The surface this nanobody covered was built mostly from β-strands and the loops between them. It offered exposed aromatic rings, from a tryptophan, a tyrosine and phenylalanines, with polar and charged side chains set among them. It belonged to an OB domain-containing protein from Candidatus Bathyarchaeota.

The target sequence: MDSVKIGDLRPGMENVDLRVRVLRLKEPREITTYTGLEHVLVEGEVEDQTGRAVLTVWNDMIGQLEGVEVGAVAELRSCFITSFQGVIHINVGRGSEIIDPGRREEGEGGRGEDGGPEG

The starting nanobody, a VHH of 125 residues: QLQLQESGPGLVKPSETLSLTCTVSGGSVSSRGDYWGWIRQPPGKGLEWIGHIDDRGRTKYNPSLENRVTISVDTSKNQFSLKLSSVTAADTAVYYCARLGEGGYRPGEIKIAYRGQGTLVTVSS

Backbone model:
Amino acid sequence: MDSVKIGDLRPGMENVDLRVRVLRLKEPREITTYTGLEHVLVEGEVEDQTGRAVLTVWNDMIGQLEGVEVGAVAELRSCFITSFQGVIHINVGRGSEIIDPGRREEGEGGRGEDGGPEG
Amino acid sequence: QLQLQESGPGLVKPSETLSLTCTVSGGSVSSRGDYWGWIRQPPGKGLEWIGHIDDRGRTKYNPSLENRVTISVDTSKNQFSLKLSSVTAADTAVYYCARLGEGGYRPGEIKIAYRGQGTLVTVSS
Repeated sequence: MDSVKIGDLRPGMENVDLRVRVLRLKEPREITTYTGLEHVLVEGEVEDQTGRAVLTVWNDMIGQLEGVEVGAVAELRSCFITSFQGVIHINVGRGSEIIDPGRREEGEGGRGEDGGPEG
Repeated sequence: QLQLQESGPGLVKPSETLSLTCTVSGGSVSSRGDYWGWIRQPPGKGLEWIGHIDDRGRTKYNPSLENRVTISVDTSKNQFSLKLSSVTAADTAVYYCARLGEGGYRPGEIKIAYRGQGTLVTVSS
């Protein structure tokens, strides 16, 4: 199944899945939304063959960045898209996922190396 | 470096109009894609978004306040303003002007990218 590309993104899109390369990740910082709730945000930059975008990873989703290194390809799922200062932002928020294909034992062979027989 | 400074009277009588101005330096109120707006914090309570205006002059207001709120921009002075009519004691709060943007934990949230130091406005006889 084909992922959407950064060049296809428009503000207001929801439930977006895409594969990106992580160019940089900043340190977590606190930020307030209009509801007055304090949130924690990791901001970064990502790219694919069609362009670059800002990545914003919110709250408990930040834990899914563990083990994701600069230069890695990550699969982002169920994201929503905004624009700020003319730049596309890919928001990883409630219900989103960050999947690092390099953290999986490839797509199929994981059961043979560290888990042994099932059961 | 972007700076936002609130100005206006710190004391307003009930039934009158609260009027504040935000002066922007280190950036432009006409910047494409940005929102400029007002937030307040009543004593002992959380922040409440009042409303914002975008680079094309389109406004959006908190539904609980929209009957009484006007936000406008003066590009020649690099300022934007708040007018809140028919005030009562419930409008006593610290008022902040802010640069706002879309984004957050859920779709439709608006983040506070930068805000001023805030100015206390007391509504009292």

All structures and outcomes here were computed rather than measured, with each effect judged by comparing predicted interfaces.

At the start, the binder's CDR3 loop made most of the contacts. Its Tyr105 lay against target Trp58, Asn59, Asp60, Gly93 and Arg94, its Arg106 sat beside that same arginine, and its Pro107 rested on target Glu14 and Phe80. Further along, binder Ile110 and Ile112 paired their backbones with target Tyr34 and Thr32. Each variant was made from the working design, meaning the best one so far, and compared with it. Changes were carried forward only when the variant ranked higher.

The first variant combined p.Lys111Thr and p.Ile112His, and it was less likely to bind, by the model. Binder Lys111 had leaned on target Ile31 and Trp58, while Ile112 had covered target Thr32 and Thr33. The variant had no reliable placement on the target, so its new contacts were unknown. A shorter side chain at one position and a more polar one at the other may have weakened the packing.

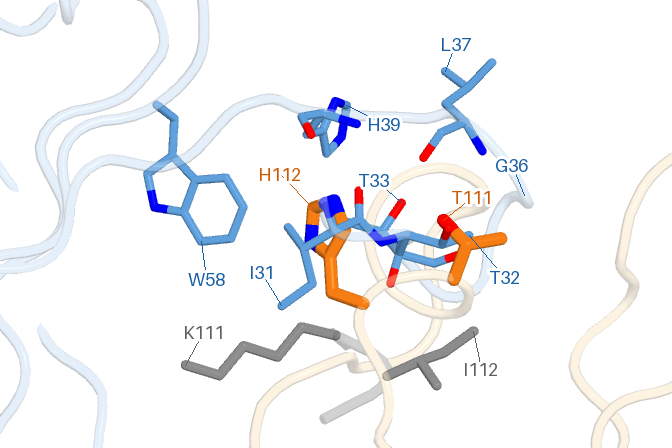
The p.Lys111Thr and p.Ile112His changes overlaid on the earlier pose near target Ile31, Thr32 and Trp58, with old side chains in gray, new ones in orange and target residues in blue. The close-ups each come from a single predicted structure, whose polar contacts are dashed; only those that persist from model to model count as bonds in the text.

On its own, p.Tyr105Met was predicted to destabilize the complex. Besides its broad packing, the binder's tyrosine had made a hydrogen bond to target Asp60. Methionine has neither a flat ring nor a hydroxyl, a plausible reason for the loss, although its own position could not be trusted.

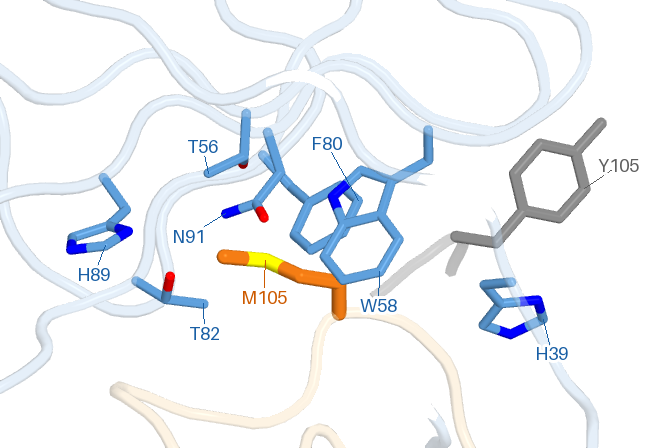
The p.Tyr105Met change laid onto the earlier pose, with target His39, Trp58 and Phe80.

Pairing p.Arg32Lys with p.Glu109Ala lowered the modelled likelihood of binding. Binder Arg32, in CDR1, had only grazed target Gln85 and Gly86, whereas Glu109 in CDR3 had hydrogen-bonded to target His39. Alanine cannot make that side-chain bond, so it was the likelier culprit, but the changes were not separated and the resulting structure was uncertain.

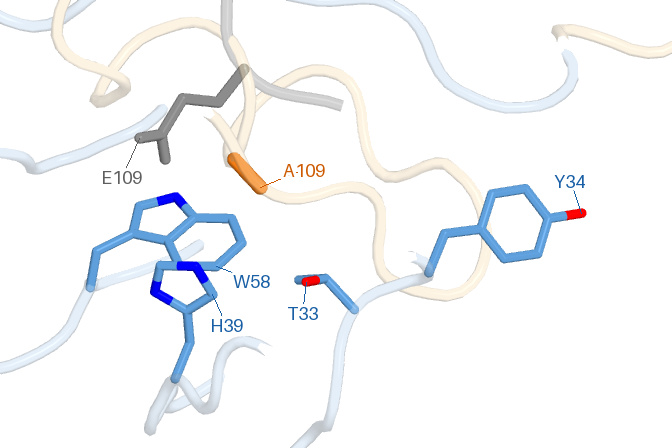
The p.Glu109Ala change beside target Thr33, Tyr34, His39 and Trp58.

Next came p.Pro107Leu with p.Ala113Val, a combination predicted to be destabilizing. The binder's proline had sat on target Glu14 and Phe80, and its alanine on target Phe84. Both replacements were larger and hydrophobic, yet no dependable arrangement emerged. Proline restricts the backbone, and extra bulk may have been a poor substitute for its hold on the loop's shape.

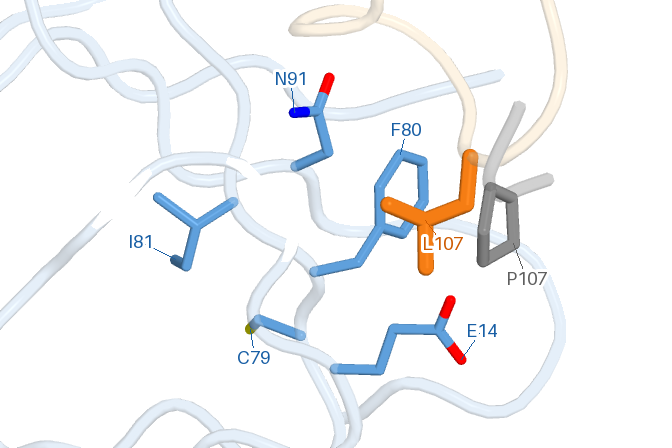
The p.Pro107Leu change superimposed on the earlier pose near target Glu14 and Phe80.

A variant carrying p.Pro107Ala and p.Ile110Asp was less likely to bind, according to the model. It gave up the same proline along with the isoleucine that had rested against target Tyr34. Aspartate could in principle keep the backbone hydrogen bond there, but its charge is a poor match for an aromatic face. The prediction was too unsure to show whether that mattered.

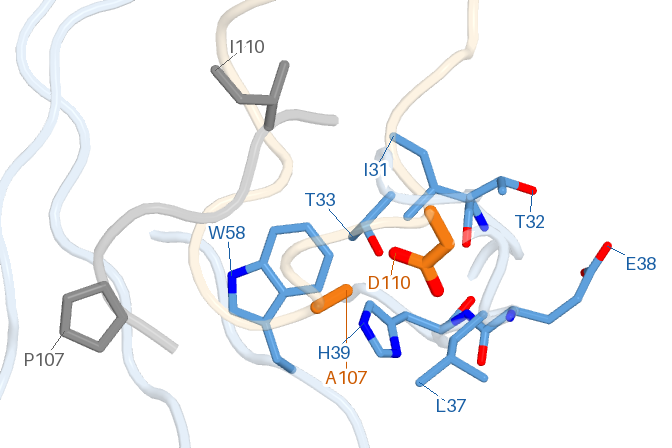
The p.Pro107Ala and p.Ile110Asp changes on the earlier pose, with target Thr32, Thr33, Leu37 and His39.

Together, p.Pro107Phe and p.Lys111His were expected to destabilize the complex. They put rings at binder positions that had faced target Phe80 and Trp58, respectively, but the model could not settle on a binding mode. An aromatic neighbour does not guarantee good stacking, and losing the proline may again have disturbed the loop.

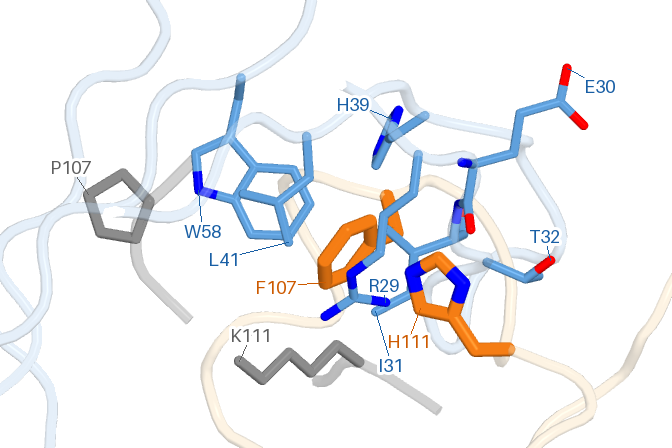
The p.Pro107Phe and p.Lys111His changes mapped onto the earlier pose, with target Ile31, His39 and Trp58.

With p.Gly33Ile and p.Gly104Ile, binding became less likely in the model. Binder Gly33 in CDR1 had no lasting contact, while Gly104 in CDR3 had made a backbone hydrogen bond to target Trp58. No new contacts could be assigned. Glycine allows backbone angles that branched isoleucine resists, and the loop may have needed that freedom.

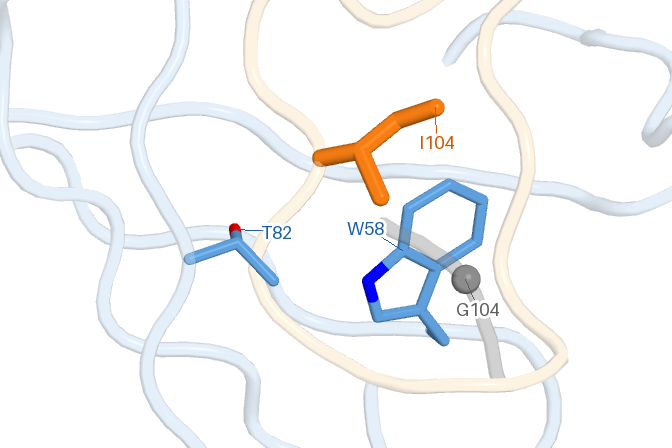
The p.Gly104Ile change laid over the earlier pose beside target Trp58 and Thr82.

The prediction for p.Gly103Thr plus p.Tyr105Asp was a less stable complex. Binder Gly103 had merely brushed target Trp58, Thr82 and Asn91, but Tyr105 had been closely engaged. Aspartate removed its ring and could have brought a negative charge near target Asp60, though the variant's geometry remained in doubt.

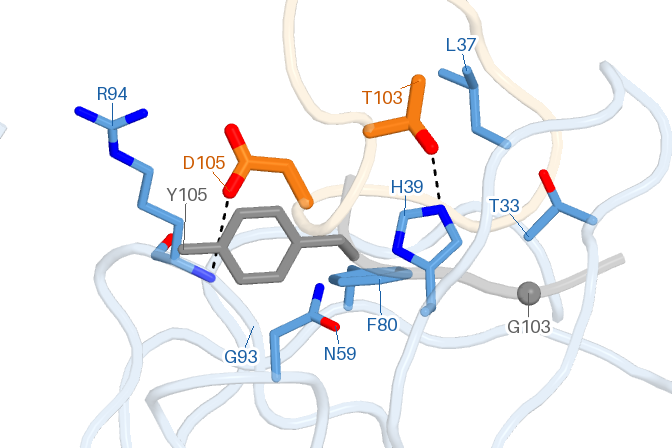
The p.Gly103Thr and p.Tyr105Asp changes with target His39, Asn59, Gly93 and Arg94.

When p.Tyr105Asp was joined by p.Arg106Thr, the model again found binding less likely. Binder Arg106 had lain against target Arg94, placing like charges close together. Threonine removed the binder's charge there, but any relief was probably outweighed by the missing tyrosine. There was no convincing structure against which to check this.

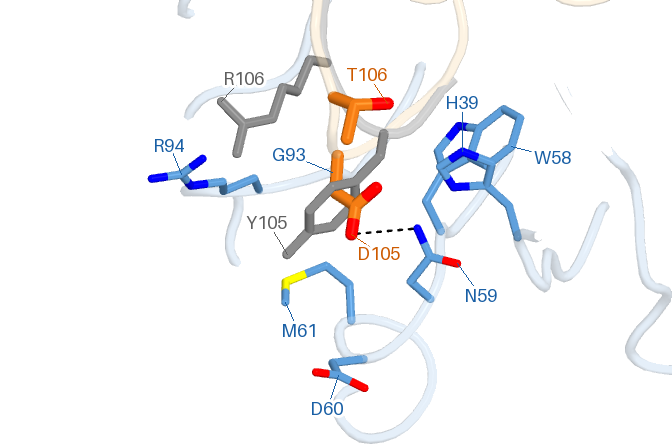
The p.Tyr105Asp and p.Arg106Thr changes near target Trp58, Asp60 and Arg94.

Two leucines, p.Gly104Leu and p.Pro107Leu, were predicted to destabilize the complex. The original residues had met target Trp58 through a backbone hydrogen bond and target Glu14 and Phe80 through packing. The replacements could not be located with confidence. Glycine and proline often define turns, so the bend of CDR3 may have suffered.

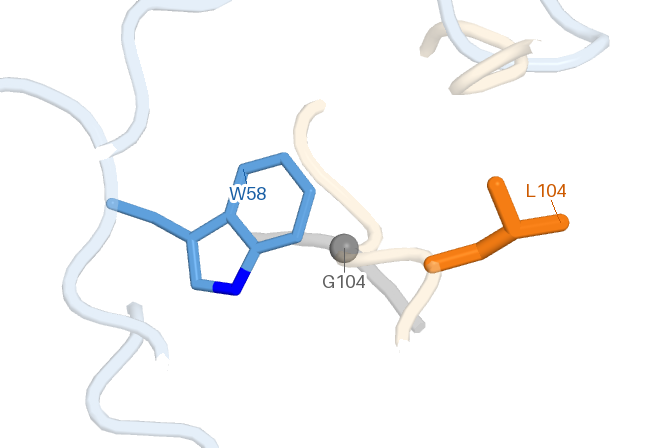
The p.Gly104Leu change on the earlier pose, next to target Trp58.

The variant with p.Gly33Ser and p.Leu100Pro came out less likely to bind in the model. Binder Gly33 had no steady partner and Leu100 only skimmed target Phe84, so the old contacts did not explain the result, and the new ones were unresolved. Proline may have constrained the CDR3 backbone in an unhelpful place.

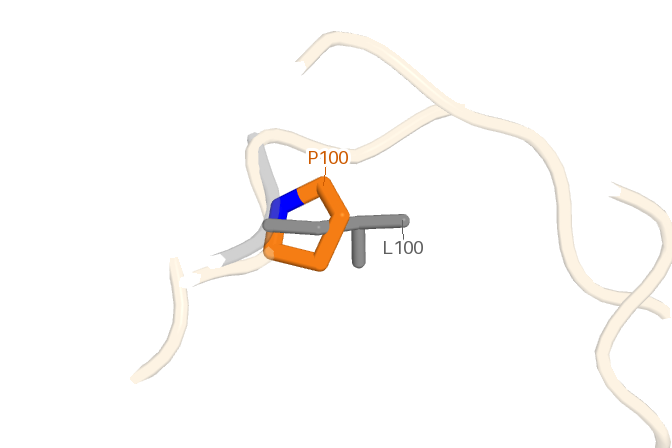
The p.Leu100Pro change overlaid on the earlier pose, with no target residue close enough to draw.

Tested alone, p.Gly104Arg reduced the predicted stability of the complex. It replaced the glycine that had hydrogen-bonded to target Trp58 and left the binder without a well-defined placement. This isolated a cost at position 104 and agreed with the isoleucine and leucine variants, suggesting little tolerance for a large side chain there.

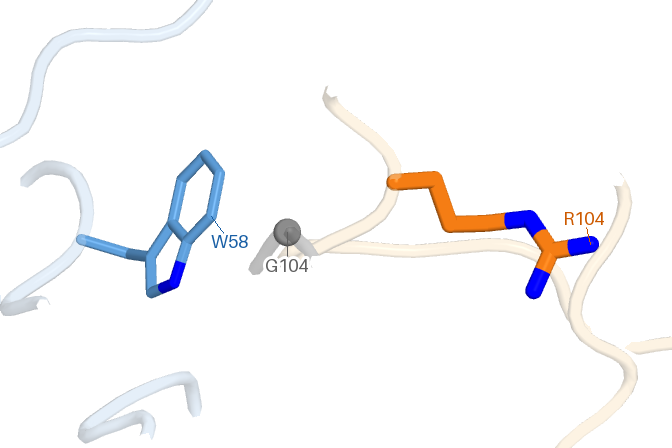
The p.Gly104Arg change beside target Trp58.

Another single change, p.Gly101Asp, made binding less likely, by the model. This CDR3 glycine had made only glancing contact with target Phe84, too little to account for the outcome. The aspartate's position was uncertain, but a charge beside that ring or a less flexible backbone could have been responsible.

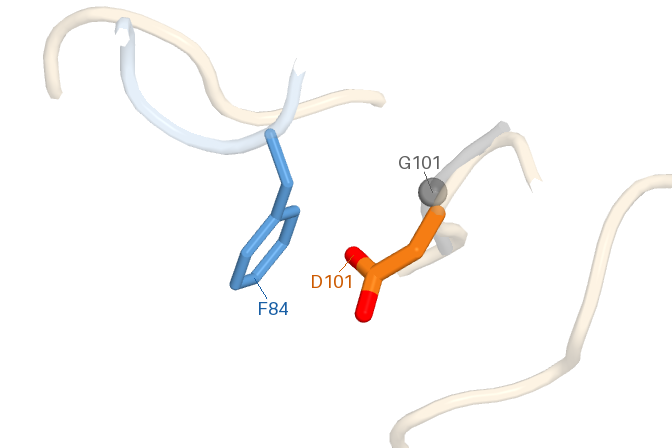
The p.Gly101Asp change beside target Phe84.

Combining p.Arg32Asp with p.Tyr105Asp was computed to destabilize the complex. Binder Arg32 had been marginal, at target Gln85 and Gly86, so the loss of the tyrosine's packing and hydrogen bond seemed the stronger explanation. No trustworthy pose was obtained, and the starting sequence remained the working design.

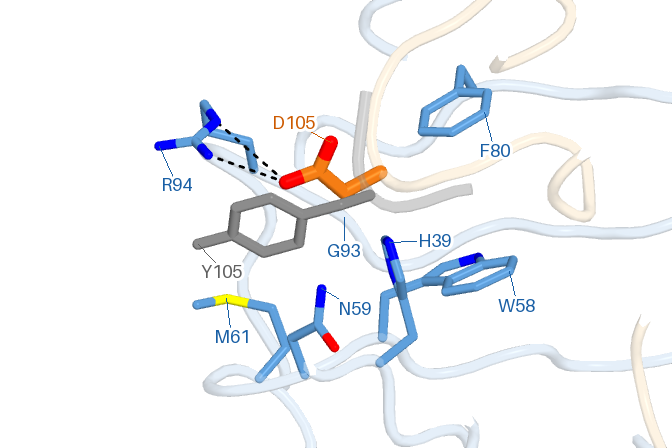
The p.Tyr105Asp change among target Trp58, Asn59, Gly93 and Arg94.

A variant carrying p.Arg106Glu and p.Lys111Trp was far more likely to bind, by the model. Binder Glu106 still lay against target Arg94, but now formed a salt bridge where like charges had met. Binder Trp111 kept the lysine's contacts with target Ile31 and Trp58 and also reached Phe84, plausibly suiting this hydrophobic patch better than a charged side chain had.

Elsewhere, target Tyr34 gained packing from binder Ile39 and backbone hydrogen bonds with binder Gly51 and His52, drawing in more of the framework and CDR2. Both changes made chemical sense, but neither could be credited alone. The pair entered the working design.

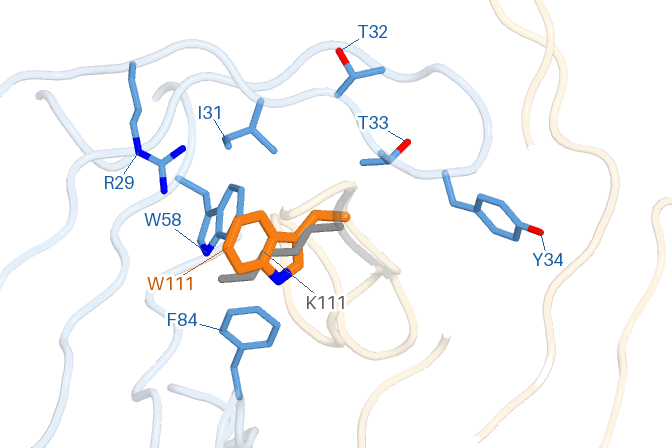
The p.Lys111Trp change with target Ile31, Tyr34, Trp58 and Phe84.

On that background, p.Arg99Leu and p.Ala113Leu were predicted to destabilize the complex greatly. Binder Arg99 had rested on target Gln85, and the leucine replacing it found no steady contact. Binder Leu113 touched target Phe84, as alanine already had.

Although binder Trp111 picked up target Thr33 and His39, target Tyr34 lost its contacts with binder Ile39 and Gly51, and target Thr35 lost binder Trp49. The missing arginine or the added bulk may have shifted the framework against that target loop. Neither change was kept.

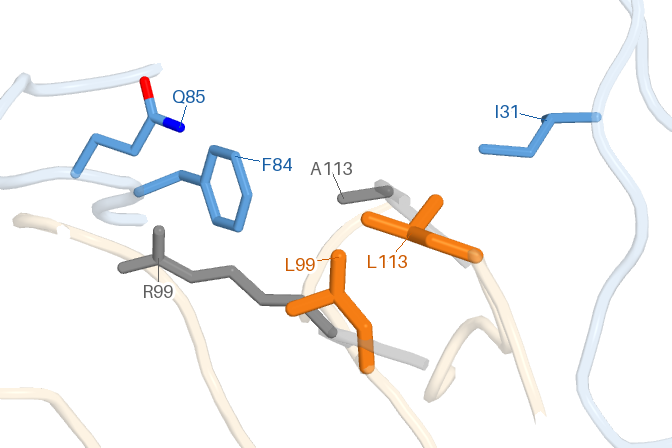
The p.Arg99Leu and p.Ala113Leu changes near target Ile31, Phe84 and Gln85.

The pairing of p.Trp111Leu with p.Tyr114Thr was predicted to stabilize the complex. Binder Leu111 held on to target Trp58 and Phe84 while trading Ile31 for Thr33, suggesting that a smaller hydrophobic side chain could serve this patch. Binder Thr114 lightly touched target Gln85, where the tyrosine had made no consistent contact.

Binder Trp38 gained a backbone hydrogen bond to target Tyr34, but those from binder His52, Gly104 and Ile112 to target Tyr34, Asn91 and Thr32, respectively, were lost. This mixed picture did not clearly explain the gain or show which change supplied it. Both were carried forward.

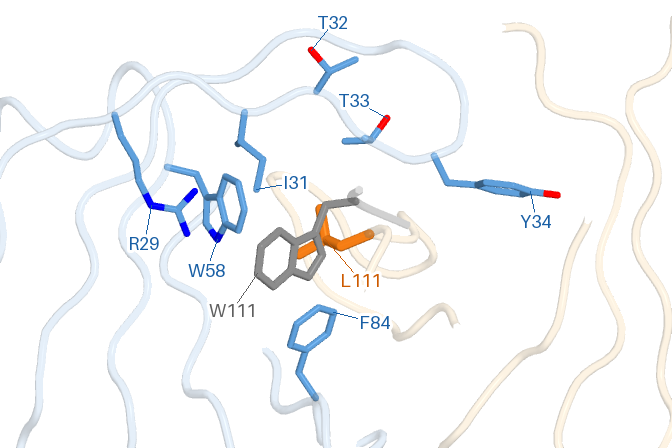
The p.Trp111Leu change with target Ile31, Thr33, Trp58 and Phe84.

Adding p.Ile110Phe raised the modelled likelihood of binding. Like isoleucine, the binder's phenylalanine lay against target Tyr34 and paired with its backbone, but the ring may have offered a better-fitting surface. Binder His52 regained its backbone hydrogen bond to that tyrosine and added another hydrogen bond, while the one from binder Trp38 disappeared. This variant became the working design.

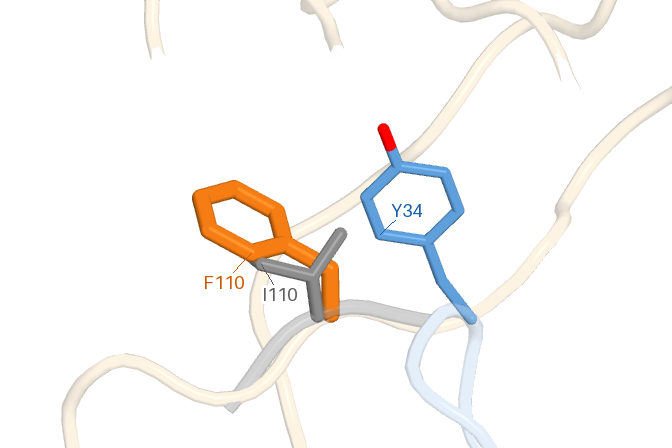
The p.Ile110Phe change beside target Tyr34.

The best design overall thus carried p.Arg106Glu, p.Ile110Phe, p.Lys111Leu and p.Tyr114Thr. By the model, it was far more likely to bind than the start, and its interface was predicted with confidence.

Its sequence: QLQLQESGPGLVKPSETLSLTCTVSGGSVSSRGDYWGWIRQPPGKGLEWIGHIDDRGRTKYNPSLENRVTISVDTSKNQFSLKLSSVTAADTAVYYCARLGEGGYEPGEFLIATRGQGTLVTVSS

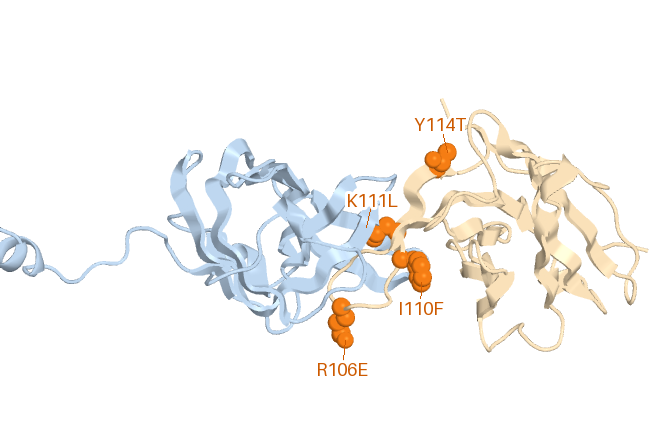
The whole final complex, with the target in pale blue, the binder in pale orange and the side chains that differ from the start as orange spheres.

For this target, the predictions favored a CDR3 with tyrosine at 105, lying against target Trp58 and Arg94 and hydrogen-bonding to Asp60. They favored phenylalanine over isoleucine at binder position 110, against a target Tyr34 that the framework and CDR2 also surrounded. With the caution that they arrived in paired changes, glutamate at binder 106 suited target Arg94, and a hydrophobic residue at binder 111 suited target Trp58 and Phe84.

The higher-ranked designs also kept binder Arg99 on target Gln85, Pro107 on target Phe80, Glu109 bonded to target His39 and a small Ala113 against target Phe84. The predictions argued most directly against removing the ring at binder 105, adding bulk at Gly104 or placing an acid at Gly101. Overall, they favored keeping the residues likely to shape the loop, while matching its other side chains to the target's arginine and exposed aromatic rings.